The starting design is an antibody Fv modelled against an Fe-S oxidoreductase from Eubacteriales; the target sequence may cover just one domain of that protein.

Target: MEPNLEKMMTMNINITQKAMNFLQKAKKNKLYIKRVVVTQCCIPLSTPPAVRKGSPRKLENFYEFNVEGITVYYDRDLIRKSELTIDTQKQGFSERLMISDWIIRY

Starting design: VH: QVQLVQSGAEVKKPGSSVKVSCKASGYTFDNPNAHWVRQAPGQGLEWMGIINITNGLTYYNQRFKGRVTITADESTSTAYMELSSLRSEDTAVYYCARQPDVDEYLAYWGQGTLVTVSS VL: DIVMTQTPLSLSVTPGQPASISCRSSQSLVDEDGETQLHWYLQKPGQSPQLLIYKASDRASGVPDRFSGSGSGTDFTLKISRVEAEDVGVYYCMQSLEVPWTFGQGTKLEIK

Modelled complex:
Amino acid sequence: MEPNLEKMMTMNINITQKAMNFLQKAKKNKLYIKRVVVTQCCIPLSTPPAVRKGSPRKLENFYEFNVEGITVYYDRDLIRKSELTIDTQKQGFSERLMISDWIIRY
Amino acid sequence: QVQLVQSGAEVKKPGSSVKVSCKASGYTFDNPNAHWVRQAPGQGLEWMGIINITNGLTYYNQRFKGRVTITADESTSTAYMELSSLRSEDTAVYYCARQPDVDEYLAYWGQGTLVTVSS
Amino acid sequence: DIVMTQTPLSLSVTPGQPASISCRSSQSLVDEDGETQLHWYLQKPGQSPQLLIYKASDRASGVPDRFSGSGSGTDFTLKISRVEAEDVGVYYCMQSLEVPWTFGQGTKLEIK
Repeated sequence: MEPNLEKMMTMNINITQKAMNFLQKAKKNKLYIKRVVVTQCCIPLSTPPAVRKGSPRKLENFYEFNVEGITVYYDRDLIRKSELTIDTQKQGFSERLMISDWIIRY
Repeated sequence: QVQLVQSGAEVKKPGSSVKVSCKASGYTFDNPNAHWVRQAPGQGLEWMGIINITNGLTYYNQRFKGRVTITADESTSTAYMELSSLRSEDTAVYYCARQPDVDEYLAYWGQGTLVTVSS
Repeated sequence: DIVMTQTPLSLSVTPGQPASISCRSSQSLVDEDGETQLHWYLQKPGQSPQLLIYKASDRASGVPDRFSGSGSGTDFTLKISRVEAEDVGVYYCMQSLEVPWTFGQGTKLEIK
């Protein structure tokens, strides 16, 4: 088992070719991963974070990574994972960035 | 070259239905959404609804009170709009429109189909 | 539904002079990505609508640089720096933030 702090600080972020193409077509080279905000008080840890193209409003609230020329901002309030994958998903009438492998193990 | 080709003009009686087709040709669209917009003579543009051609999901403008039905045939890249219980105020040009690959606006428009509702 | 209000509804301009068209939405058009879902279309006489400006300020392919869009939130402006005869027609703003998508009433531009 790796040391918690060192593993979590070296987070492995993968961006699928579909997500790379989506960002290129949208003319974006940045994305951010943020905590889902709900009107209720308790958000299950298993709830996937939101992925948005572009920069967040308050950069100080995010860790910064560079993945194949894409700047990835990760919300400091999220559980840090050793690995996650950014992909796209068609939802209703929209295509959106998303995390395809958000799994919380106990 | 992306082209949206619509079916020809129609003359209908009140109470009947009309079905307008819209065929995409040239390039294959990555974005599966097709929209319908109408314009009564001398009036503005009115959004009618949307279909995702790949999965059949639809959303209709409630102004039509269930009189509009949008369908699609993915194999022919064709969308259809059917308007039932026609009234004289349904006389309009009906447009189909498509989105660009990743954004949400109407980049591509058909030539329009005039539907005239008269006794 | 998001209400889109255009002013003026009609505009008569001497060739070579600037024109300005305002569009106001009943709520902010900024989406979750911080993108503004406000678009402008021109419908020339006898033609289908054509895209001019998307996401408030980006010109569509082939649109001359005398057309510009600005604004954010609920207040938007389309400007033509120097009106030409080919610019006649009806201009519409449209929001795509939520269904149903909605258009402004249109602004008819004519040459004096």

Every structure and outcome here comes from prediction, and no affinity has been measured. Numbering runs sequentially along each chain.

Heavy-chain N33, I50, N52, L57 and Y59 gather around target F93, a loop residue, and N33 also hydrogen-bonds to its backbone. Heavy-chain E104 hydrogen-bonds to neighbouring target S94. On a target helix, F22, K25 and A26 meet heavy-chain V102, while K25 also touches heavy-chain D101 and forms a salt bridge with heavy-chain D30. CDR-L1 presents an acidic patch: light-chain E32 pairs with target R52 and R96, light-chain D33 with target K53, and light-chain E35 with target K28. This design begins as the current lead, and each mutant is built on and compared with whichever design leads at the time.

Heavy-chain N33V is expected to hurt. The CDR-H1 asparagine both rests against target F93 and hydrogen-bonds to its backbone. A valine side chain cannot make that bond, which is a plausible cause, although the mutant cannot be placed reliably enough to check.

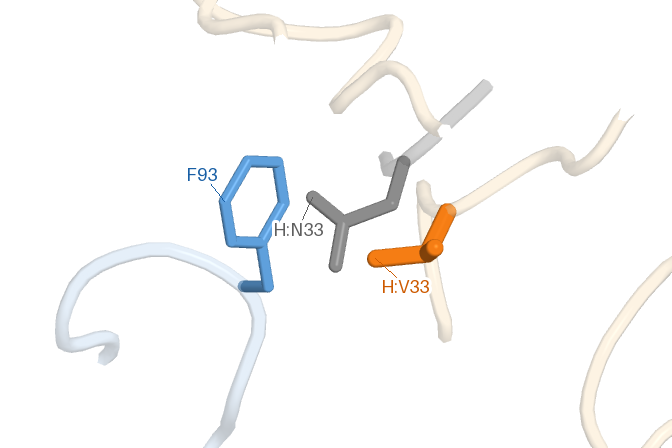
Heavy-chain N33V beside target F93, with the old side chain in gray, the new one in orange and the target in blue. Throughout, dashed lines are the polar contacts of just the one model drawn; the description keeps to bonds found in a majority of the models.

Heavy-chain P32Y + light-chain E35Y is expected to hurt. The CDR-H1 proline has no consistent target contact, whereas the glutamate pairs with target K28. Losing that charge may matter, but the mutant's placement is uncertain and the two edits cannot be separated.

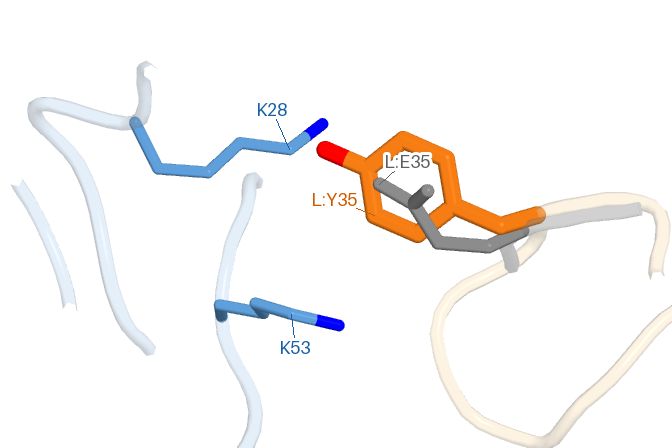
Light-chain E35Y near target K28 and K53, with the mutant overlaid on the earlier design's pose.

Light-chain E35K, made alone, is expected to hurt. Again no dependable arrangement emerges. The edit replaces the acidic partner of target K28 with a like charge, and since both substitutions at this site remove the acid, the salt bridge seems worth keeping. The starting design remains the current lead.

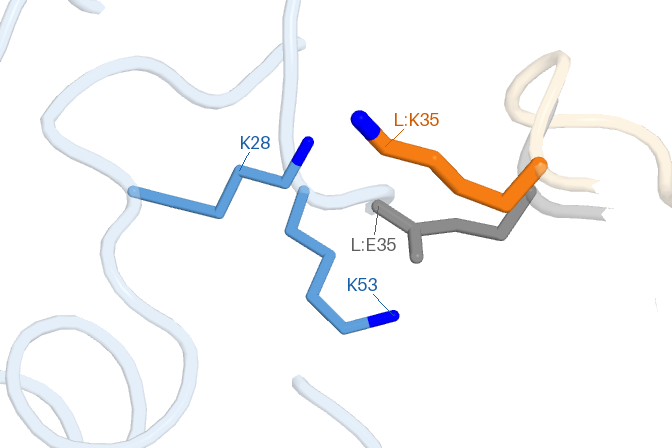
Light-chain E35K near target K28 and K53, superimposed on the earlier design's pose.

Light-chain V99F is expected to help, and this mutant becomes the current lead. The valine in CDR-L3 makes no lasting contact, while phenylalanine reaches target F93. The larger side chain probably buries more of a hydrophobic ring that the heavy chain already partly surrounds.

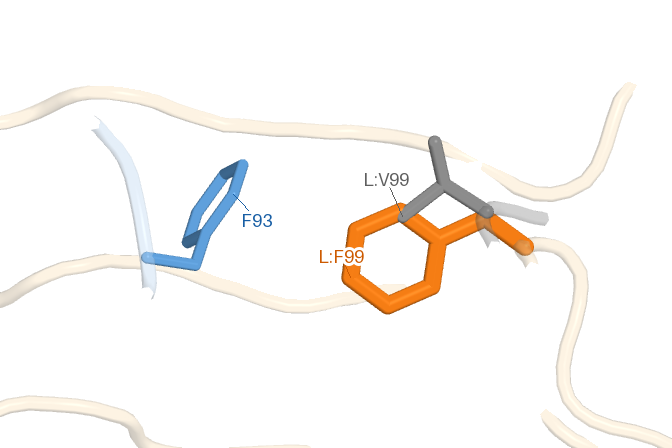
Light-chain V99F with target F93.

Heavy-chain I50M is expected to hurt badly and is dropped. The CDR-H2 isoleucine lies against target F93, and the methionine mutant has no trustworthy placement. Both residues are hydrophobic, so shape may be the issue: a compact, branched side chain could support the ring better than a longer, flexible one.

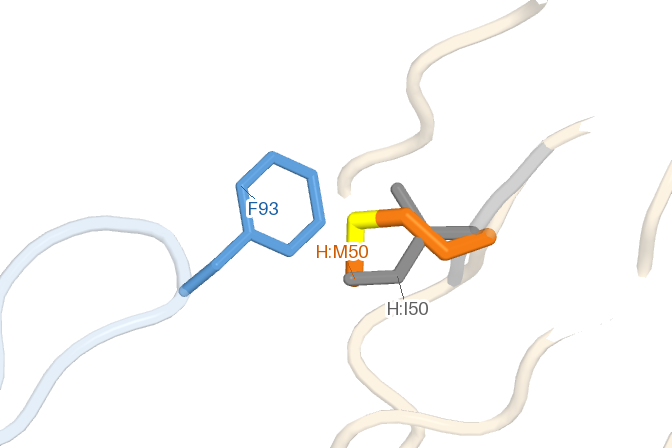
Heavy-chain I50M and target F93, with the mutant laid over the earlier design's pose.

The edit heavy-chain N55D is expected to help. In CDR-H2, the asparagine only grazes target G92, whereas the aspartate forms a salt bridge with target K90. Elsewhere, light-chain D33 gains packing against target K53, and heavy-chain N52 loses a hydrogen bond to the target G92 backbone. Adding a complementary charge with little change in size seems to outweigh that loss. The current lead now carries light-chain V99F + heavy-chain N55D.

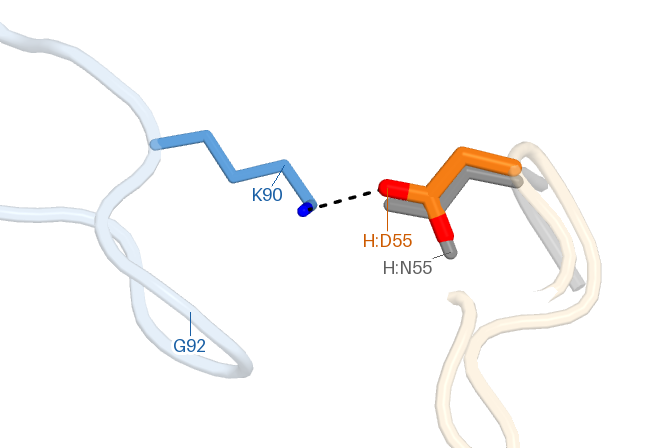
Heavy-chain N55D with target K90 and G92.

Heavy-chain Y59D is expected to make little difference and is not kept. Tyrosine and aspartate both contact target F93 from this CDR-H2 site. Given how unlike they are, an aromatic ring appears dispensable here.

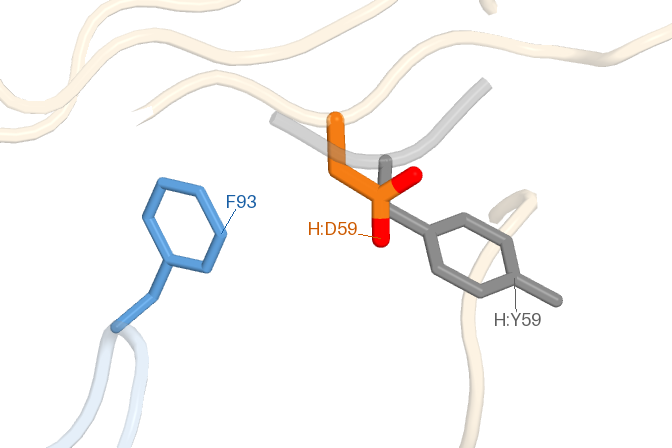
Heavy-chain Y59D next to target F93.

With heavy-chain D101I, the change is expected to hurt. The CDR-H3 aspartate sits against target K25, but isoleucine contacts target E95 instead, and heavy-chain D30 picks up packing on the lysine. Light-chain E32 stops packing against target R52, and light-chain D33 loses both its packing and its backbone hydrogen bond at target K53. The edit may shift how the whole Fv sits, at the expense of CDR-L1. The aspartate stays.

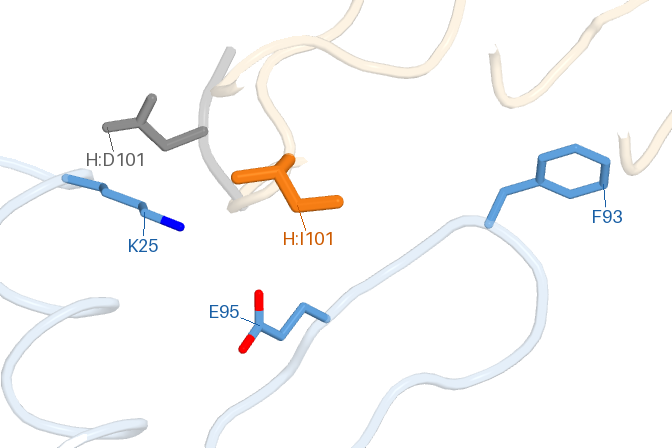
Heavy-chain D101I among target K25, F93 and E95, with the old binder overlaid on the new pose.

Light-chain Q37K is expected to hurt, so the current lead stands. Neither side chain holds a contact with the target, yet light-chain D33 loses its hydrogen bond to the target K53 backbone and light-chain E35 loses its salt bridge with target K28. A positive charge in CDR-L1 may distract or rearrange the acids that face the target.

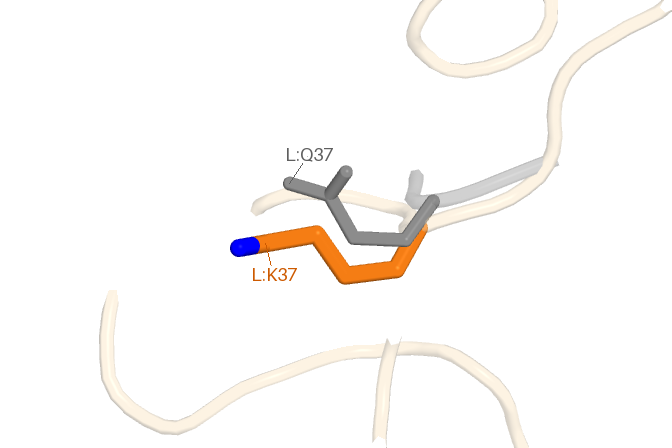
Light-chain Q37K, with no target residue near enough to draw.

Heavy-chain N52G is expected to be roughly neutral and is not carried forward. The asparagine leans on target F93, which glycine hardly reaches. This suggests that the asparagine's packing contributes little.

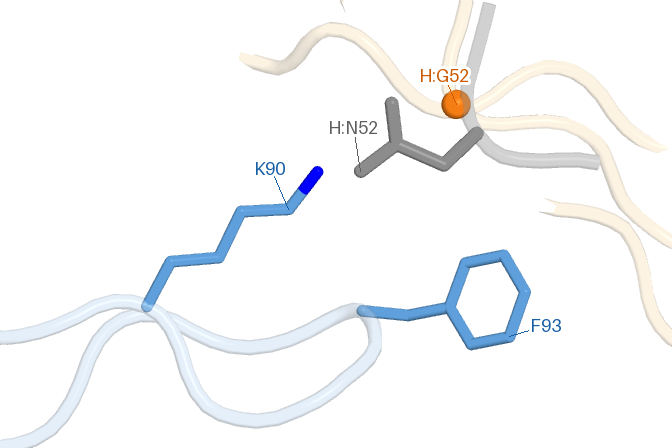
Heavy-chain N52G with target K90 and F93.

Light-chain F99Y is expected neither to help nor to hurt appreciably. Either ring lies against target F93, so the aromatic surface seems to be what counts, with no evident benefit from the hydroxyl. The current lead keeps phenylalanine.

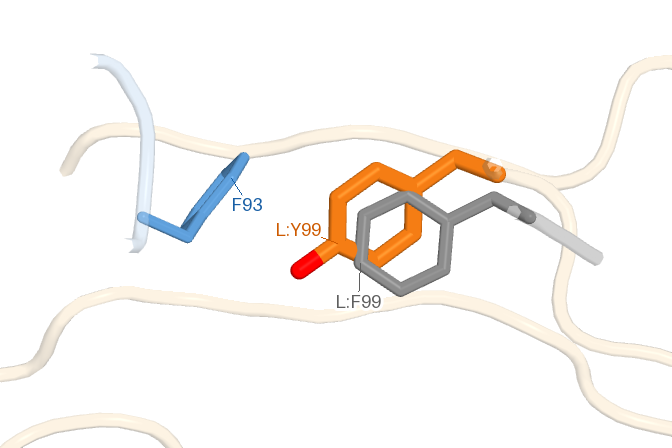
Light-chain F99Y beside target F93.

Light-chain D33Y is expected to hurt a great deal. In the current lead, the aspartate packs against target R52 and K53, hydrogen-bonds to the K53 backbone, and forms salt bridges with target K53 and R96. Tyrosine offers only packing, against target R52 and R96, and adjacent light-chain E32 loses both its packing and its salt bridge with R52. A bulky neutral ring is apparently a poor substitute for a small acid on this basic surface. The mutant is set aside.

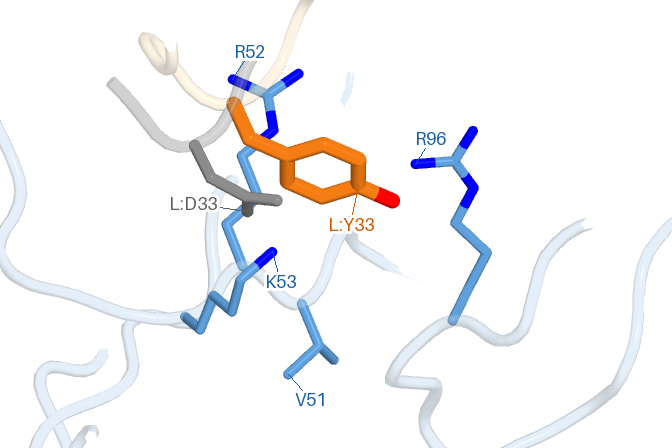
Light-chain D33Y with target V51, R52, K53 and R96.

Little change is expected from light-chain Y54T. The framework tyrosine only brushes target K27, and threonine keeps no regular contact with the target, so there is probably little to lose. The current lead retains the tyrosine.

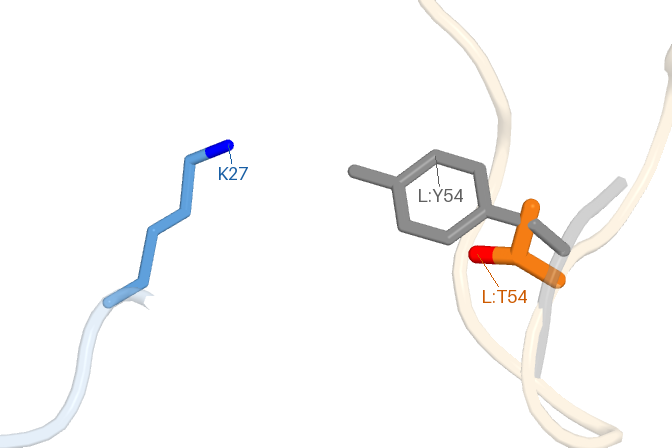
Light-chain Y54T near target K27.

Together, heavy-chain N52D + D103E are expected to help, and both join the current lead. The new aspartate keeps contact with target F93 and adds a salt bridge to target K90, alongside heavy-chain D55. In CDR-H3, position 103 goes from no consistent contact to a glancing one with target A26. Target K25 meanwhile loses its salt bridge with heavy-chain D30 and its packing with heavy-chain D101. A second acid at target K90 is a plausible source of the gain, and fits the indifference between uncharged asparagine and glycine at heavy-chain position 52, but neither edit is tested alone.

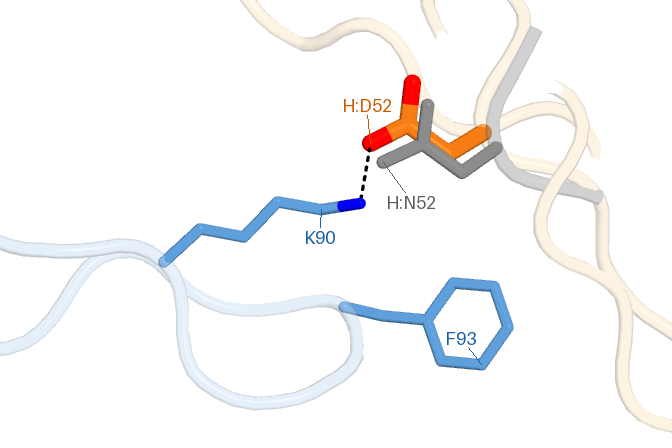
Heavy-chain N52D with target K90 and F93.

Heavy-chain T58F + light-chain D33G is expected to hurt severely and is discarded. At the CDR-H2 site, threonine and phenylalanine alike just skim target F93. In CDR-L1, glycine gives up the aspartate's salt bridge, packing and backbone hydrogen bond with target K53, leaving faint contacts with target Y32 and R52. Light-chain E32 also stops packing against R52. The resemblance to light-chain D33Y points to the missing acid, though the heavy-chain edit may contribute.

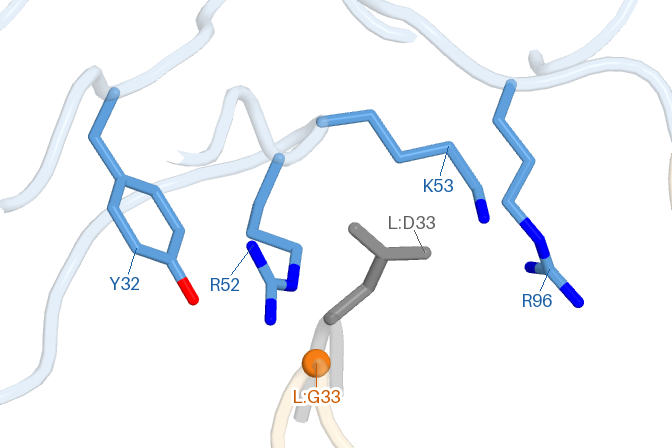
Light-chain D33G with target Y32, R52, K53 and R96.

The best design overall carries light-chain V99F + heavy-chain N52D + N55D + D103E. Taken together, these edits are expected to help greatly relative to the starting design, and the resulting interface is predicted with moderate confidence.

Final design: VH: QVQLVQSGAEVKKPGSSVKVSCKASGYTFDNPNAHWVRQAPGQGLEWMGIIDITDGLTYYNQRFKGRVTITADESTSTAYMELSSLRSEDTAVYYCARQPDVEEYLAYWGQGTLVTVSS VL: DIVMTQTPLSLSVTPGQPASISCRSSQSLVDEDGETQLHWYLQKPGQSPQLLIYKASDRASGVPDRFSGSGSGTDFTLKISRVEAEDVGVYYCMQSLEFPWTFGQGTKLEIK

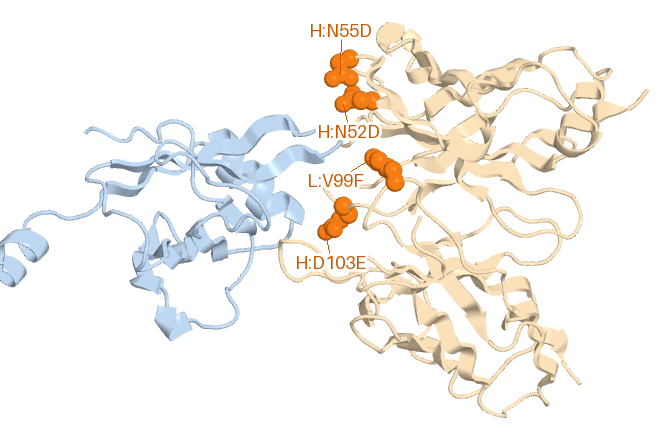
The whole final complex, with the target in pale blue, the binder in pale orange and the side chains that differ from the start as orange spheres.

The predictions favor a binder that surrounds target F93 and meets the nearby basic residues with acids. Around that ring, they prefer a hydrogen-bonding asparagine at heavy-chain 33, a branched isoleucine at heavy-chain 50 and an aromatic side chain at light-chain 99, while heavy-chain 59 is more forgiving. Heavy-chain L57 against target G92 and F93, heavy-chain V102 against the target helix and heavy-chain E104 at target S94 also carry the interface, though no mutant tests them.

The favored charges are aspartates at heavy-chain 55 and probably 52, facing target K90, and the light-chain acids E32, D33 and E35, facing target R52, K53 and K28. The predictions argue most strongly against replacing light-chain D33 or putting methionine at heavy-chain 50. They also disfavor lysine at light-chain 35 or 37 and branched hydrophobic side chains at heavy-chain 33 or 101.